Researcher: The target is Immunity protein 10 from Burkholderiales: MPVGFVANAVSAAEDDDGLLIVTLGAPSIEDEDYYLMLQHLDEYDAQDIALGMDQPYIEYCGQGWSWYGHIVSFTLHRDRVDVQMDGHAAQEMDNDGRIEVRFDLAEPQFQALRAALQRTFAGRAYFHEAV

The starting minibinder is: GESIITYPVAVEGFDKEELSKLPLTKEIVVEIAQKSPETNPEARPIPKSILKRPINATFDPKTGELIIRVEN

The predicted pose of the binder on its target:
């Protein structure tokens, strides 16, 4: 499990149902893709709440490294995101639960990412901006 | 096309009749996937991006996995 990577494809898109998906990726023709993907809804239903799905979904470089929540801190910098996962997720990741995704975004693309992350983590004390 | 995704699960405590349905209901799929990590450390949740799509899910008792077929 890599601790971090350099993203060259960053997207934030919302579908008709209000599902916001943010992806920071490094697609490769020859190797498996590295990526960080987040999913968020502004409103959650009763099943979501009962089953702990009423929080951001995070997936890092594969289906086997995914959770609803388990995020201790998520920090947006101008040139990267730094993520710390909790002890449960960290044990599964075998890398102390740390994720660093670097990027080199023009200002409009950065502001779009920032707005999407602010929305994804709205009301969550663990979200920080160091910009 | 069709994508096939498998999820390791734990089905202890679920009704055998419900698990035999072809396909499983989405409500059962979500419950299995989200409760499985309590007893199976390899289990992972299913993202909303998959659950909101038309899916055909079955449980394979031989492997102990959910098999999710999603139309592309």

Modeller: All structures and outcomes here are computed predictions, untested by experiment.

Researcher: The binder's loop residue P54 has no stable target contact. Does P54V help or hurt?

Modeller: It helps predicted binding and enters the parent sequence. Valine makes no stable contact either. Elsewhere, binder P45 gains a backbone hydrogen bond to target S66, while binder T6, Y7 and Q34 each lose a contact. The contacts do not clearly explain the gain.

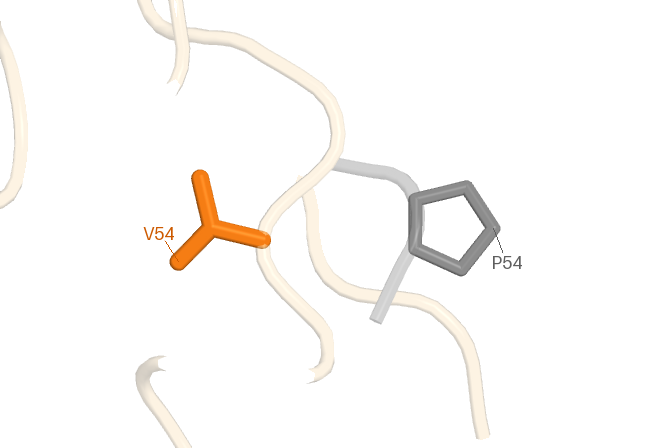
P54V, with the old binder laid onto the new pose, the old side chain gray and the new one orange; target residues, blue in close-ups, are too distant to appear. In every panel, a dashed line is a polar contact in that particular model; the discussion ignores those that don't recur across predictions.

Researcher: Binder V30, in helix 2, rests against target Q47 and M53, and the backbone of binder loop residue I46 bonds to target Y68. Is V30L/I46T favourable?

Modeller: No, it is predicted to be very unfavourable and is dropped. Threonine keeps the backbone bond, but leucine has no stable contact. Lost packing may matter, though this step cannot separate the edits.

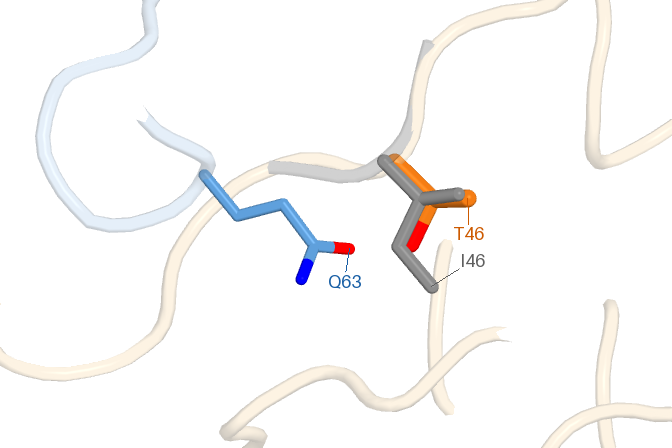
I46T beside target Q63.

Researcher: In helix 2, binder E27 hydrogen-bonds through its backbone to target Q47. Is binding up, down or flat after E27H?

Modeller: About flat in the prediction, so the parent sequence stays. Histidine keeps that bond and adds packing and a side-chain hydrogen bond to the same glutamine. Extra contacts need not bring a benefit.

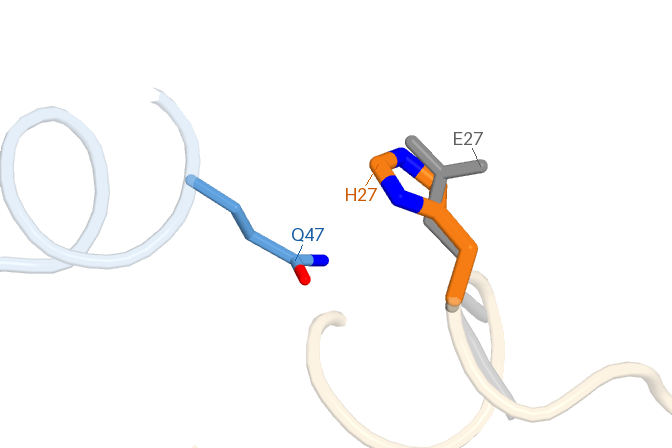
E27H beside target Q47.

Researcher: Binder K48, in helix 3, touches target L19 and Y68, forms a salt bridge with D48, and bonds through its backbone to Q39 and Y68. Pairing it with binder position 27, is E27K/K48R likely to gain or lose affinity?

Modeller: It is predicted to gain, and both edits carry forward. The old contacts at both positions persist, and arginine also reaches target L41 and Y44 and hydrogen-bonds to the backbone of M53. Its broad, charged tip plausibly fills this site better, although neither edit is isolated.

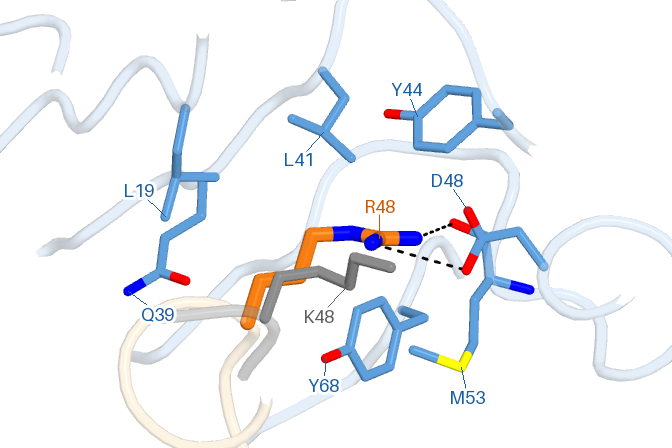
K48R among target L19, Q39, L41, Y44, D48, M53 and Y68.

Researcher: Does V30H help or hurt, given the binder valine's packing against target Q47 and M53?

Modeller: It hurts predicted binding badly. Histidine hydrogen-bonds to target Q47 but loses both packing contacts, suggesting that a polar ring cannot replace a compact, nonpolar fit.

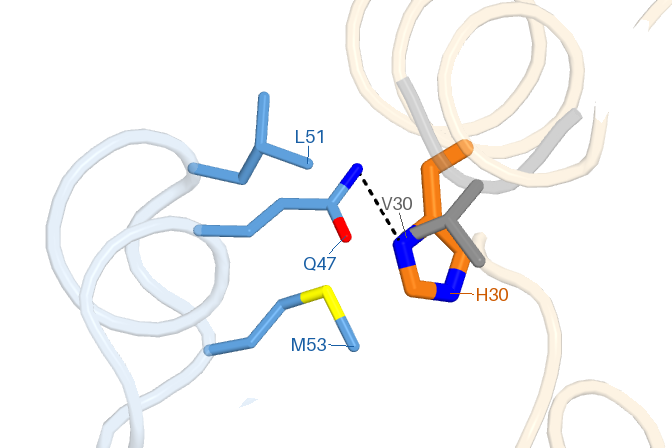
V30H with target Q47, L51 and M53.

Researcher: Is V30L alone favourable at that same patch?

Modeller: No, strongly unfavourable in the model, so valine stays. Leucine touches target Q47 and M53 and adds L51. Being nonpolar is apparently insufficient, and valine's shorter shape may fit better.

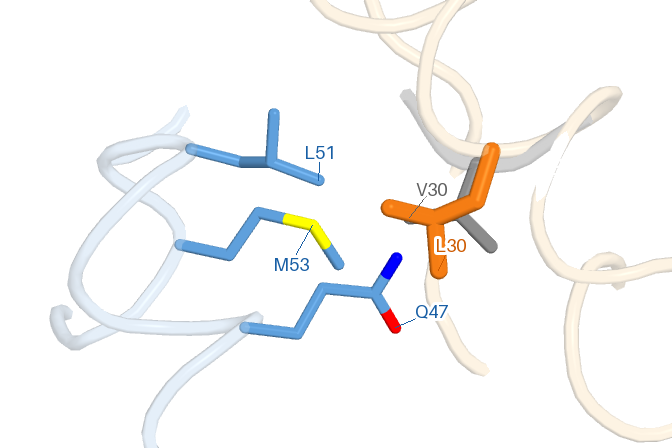
V30L with target Q47, L51 and M53.

Researcher: Binder P37, in helix 2, has no lasting target contact. Up, down or flat after P37I?

Modeller: Predicted binding goes up, and the edit joins the parent sequence. Isoleucine has no lasting contact either. Binder P45 gains packing against target Y57, while binder R44 and P45 lose hydrogen bonds to target G64 and Q63, respectively. Replacing proline may steady the helix, an indirect effect.

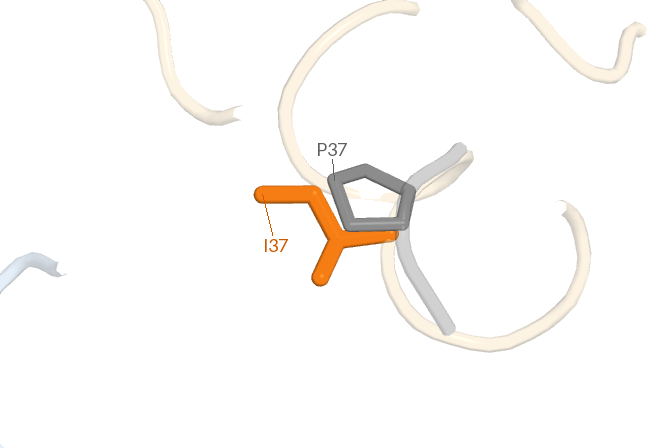
P37I, with no target residue near enough to draw.

Researcher: Binder Y7, in strand 1, hydrogen-bonds to target Q63, and binder loop residue P47 lies against target Y57. Is Y7Q/P47F likely to gain or lose affinity?

Modeller: A large loss is expected, and the pair is dropped. The model cannot place this binder reliably, so there are no new contacts to interpret, and neither edit can be singled out.

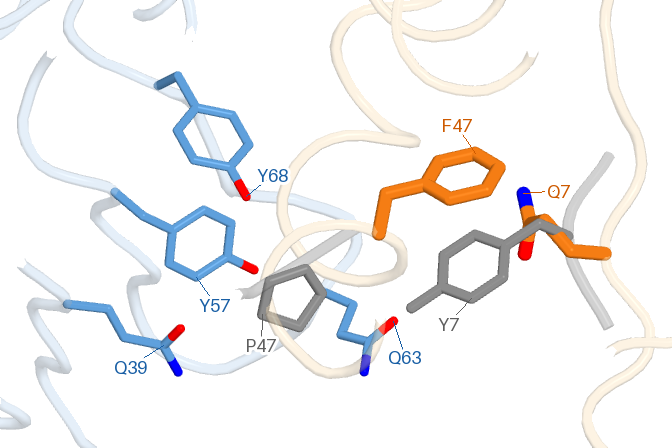
Y7Q/P47F laid onto the earlier pose, with target Q39, Y57, Q63 and Y68.

Researcher: Binder V70, in strand 3, makes no consistent target contact. Does V70K help or hurt?

Modeller: Neither, by prediction, and it is not kept. Lysine also stays off the interface, which may explain why its charge is tolerated.

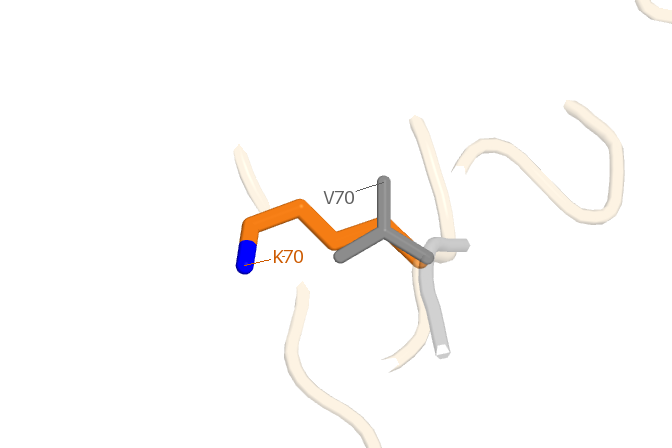
V70K, with no target residue near enough to draw.

Researcher: Binder loop residue R44 touches target Q63 and G64, while binder R48 holds the network around target D48. Is R44L/R48E favourable?

Modeller: No, it is predicted to be far worse, with no reliable binding arrangement. Glutamate could repel target D48, but the other arginine's removal may also contribute.

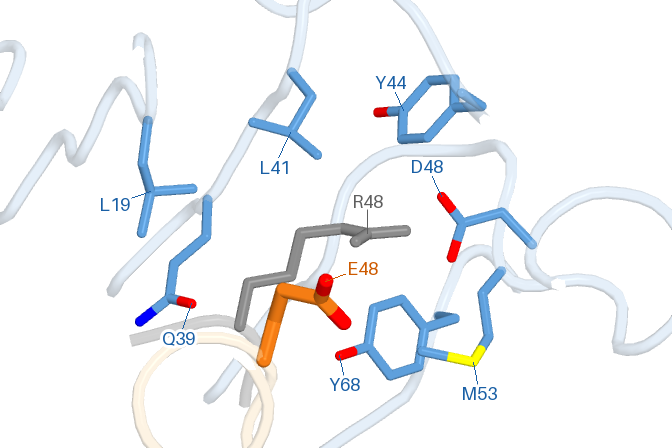
R48E laid onto the earlier pose, with target L19, Q39, L41, Y44, D48, M53 and Y68.

Researcher: With I37 in the parent sequence, binder V30 still contacts target Q47 and M53. Up, down or flat after V30L now?

Modeller: Down, a plain loss in predicted binding. Leucine again keeps those contacts and adds target L51, so the apparent preference for valine's shape survives the change in background.

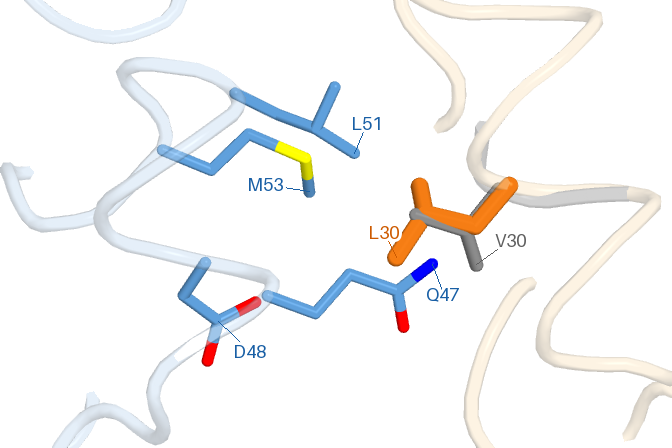
V30L with target Q47, D48, L51 and M53.

Researcher: Binder K52, in helix 3, forms salt bridges with target D15 and D17. Should K52Y gain or lose affinity?

Modeller: It is expected to lose, so lysine stays. Tyrosine rests against target D17 and L19 but forms neither salt bridge. This acidic patch probably prefers a positive partner.

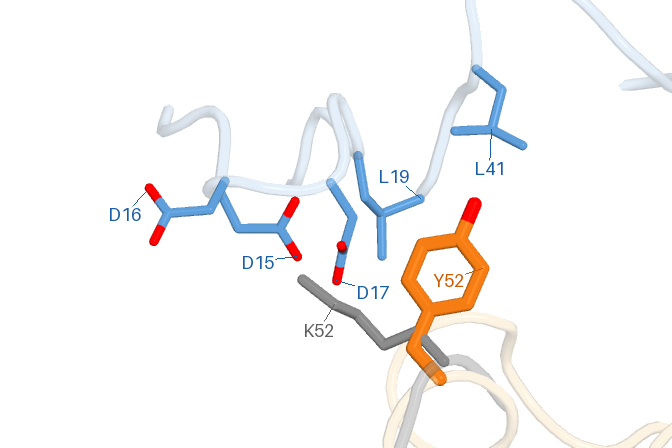
K52Y with target D15, D16, D17, L19 and L41.

Researcher: Binder loop residue P45 nestles against target Y57, S66, W67 and Y68. Does P45N help or hurt?

Modeller: Neither, in the model, and proline stays. Asparagine loses target Y57 and W67 but keeps the other two and hydrogen-bonds to the backbone of S66, perhaps offsetting the lost packing.

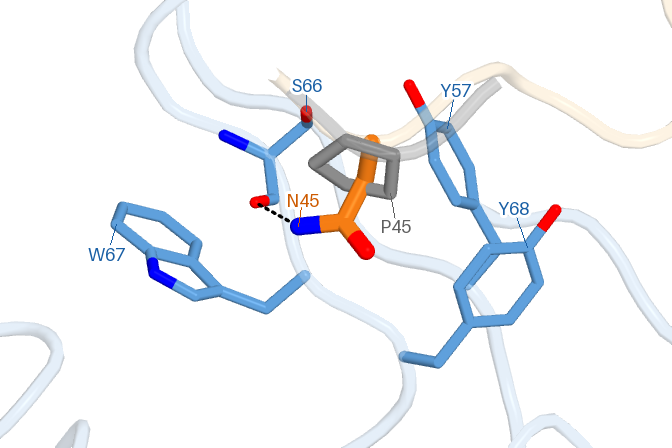
P45N with target Y57, S66, W67 and Y68.

Researcher: V30L/P45Y replaces that proline together with the binder valine facing target Q47 and M53. Is it favourable?

Modeller: No, predicted binding falls sharply. Leucine again adds target L51, while tyrosine keeps target S66, W67 and Y68 but loses Y57. V30L alone costs less in this parent sequence, so the bulky ring may add a penalty.

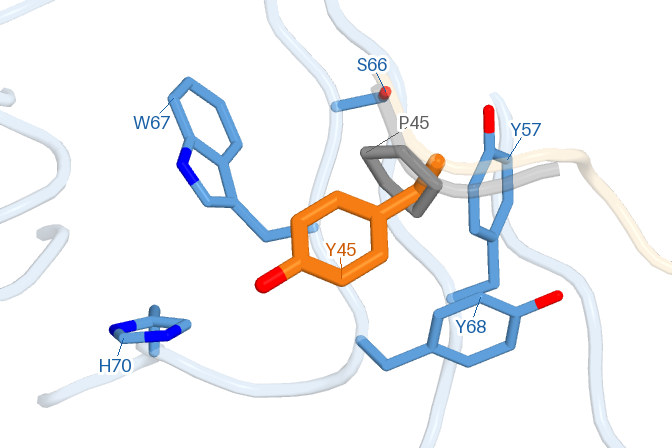
P45Y with target Y57, S66, W67, Y68 and H70.

Researcher: Binder E31, in helix 2, only grazes target Q47 and L51, and binder P47 meets target Y57. Up, down or flat after E31R/P47A?

Modeller: Far down, as modelled. Arginine finds no stable contact, while alanine still touches target Y57. Binder V30, K35 and P45 lose packing against target Q47, L51 and Y57, respectively. Either edit could be loosening the wider fit.

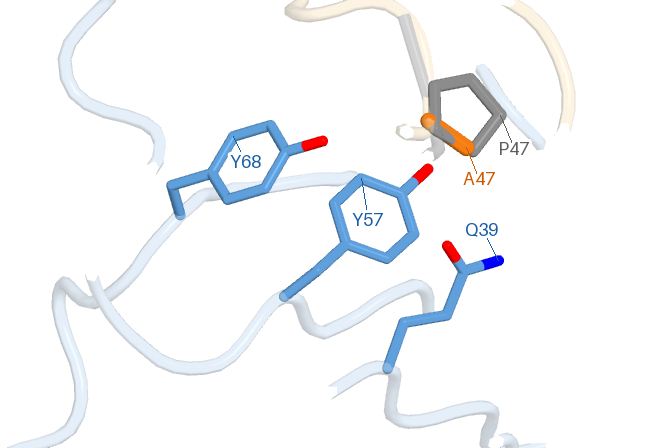
P47A with target Q39, Y57 and Y68.

Researcher: R44S/R48N removes the binder arginines beside target G64 and D48. Is it likely to gain or lose affinity?

Modeller: It is predicted to lose heavily. The binder sits differently, and neither new residue holds a target contact. Short, neutral side chains may lack the reach and charge to anchor it, though their shares are unknown.

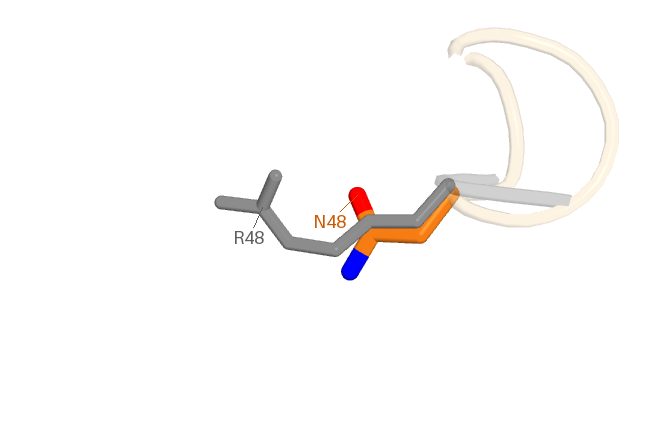
R48N, with the old binder laid onto the new pose and no target residue near enough to draw.

Researcher: Does R44V alone help or hurt, where the binder's arginine touches target Q63 and G64?

Modeller: It greatly hurts predicted binding. Valine retains only target G64. Binder T6 and Y7 gain contacts with target Q63, but binder K27 and V30 lose their hold on the target. The arginine may help seat the whole binder.

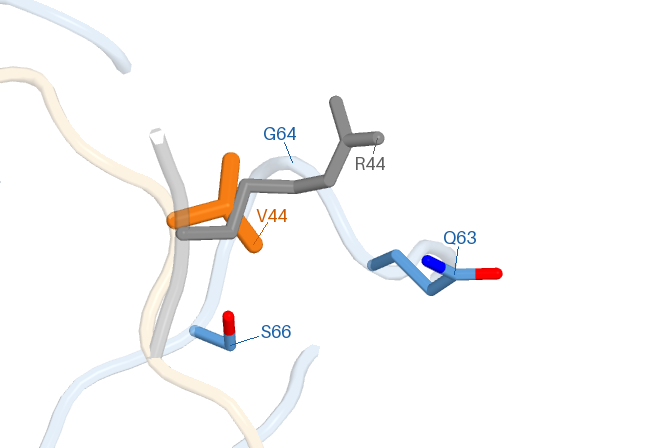
R44V with target Q63, G64 and S66.

Researcher: R44L/P45W changes that arginine and the neighbouring proline, which contacts target Y57 and S66 through Y68. Is it favourable?

Modeller: No, the prediction is very unfavourable. Leucine touches only target Q63. Tryptophan lies against target M53 and Y68, with a backbone bond to Q63, giving up Y57, S66 and W67. The loop probably fits less well, through either edit or both.

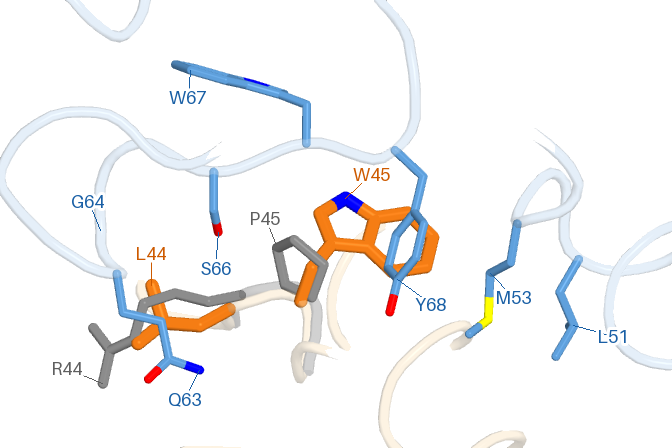
R44L/P45W with target L51, M53, Q63, G64, S66, W67 and Y68.

Researcher: Binder I50, in helix 3, just brushes target Q63. Up, down or flat after I50W?

Modeller: Predicted binding is far down, so isoleucine stays. Tryptophan presses against target Q63, and binder R44 and P45 gain hydrogen bonds, while P45 loses target Y57. These contacts do not explain so large a loss.

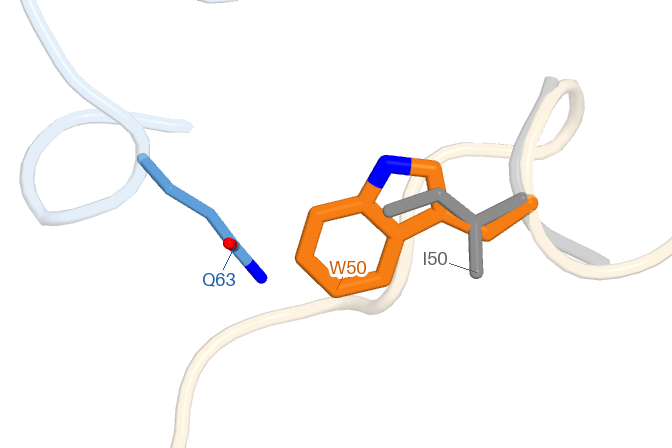
I50W beside target Q63.

Researcher: Which design is best overall?

Modeller: The one carrying E27K/P37I/K48R/P54V, which has a confidently modelled interface and is predicted to bind far better than the start: GESIITYPVAVEGFDKEELSKLPLTKKIVVEIAQKSIETNPEARPIPRSILKRVINATFDPKTGELIIRVEN

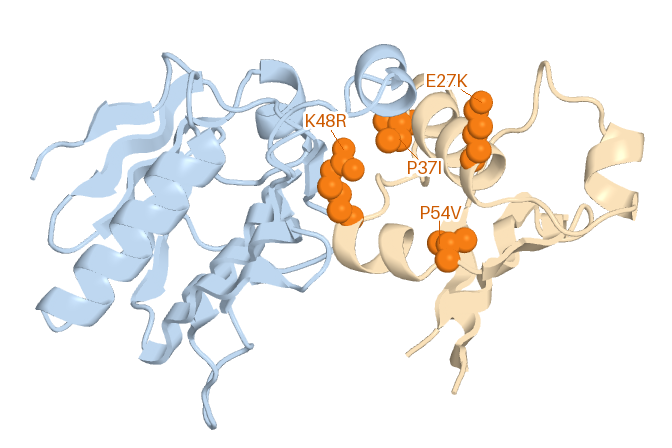
The final complex, with the target pale blue, the binder pale orange and side chains that differ from the start as orange spheres.

Researcher: What does this target want from a binder?

Modeller: The predictions favour positive side chains facing its aspartates: binder R48 at target D48, with packing against L19, L41, Y44 and Y68, and binder K52 at target D15 and D17. They also favour compact valine at binder position 30 and arginine at 44. Binder P45 and P47 lie against target aromatic rings, with asparagine tolerated at 45. Binder I46, R48 and S49 supply backbone bonds to target Y68 or Q39, and binder Q34 and K35 cover target L51. Away from the interface, isoleucine at binder position 37 and valine at 54 are favoured over proline.

In the binder, the predictions argue against leucine or histidine at 30, valine at 44, tryptophan at 50 and tyrosine at 52. Large rings at 45, replacing P47 and removing the positive charge at 48 also look risky, though that evidence comes only from paired edits.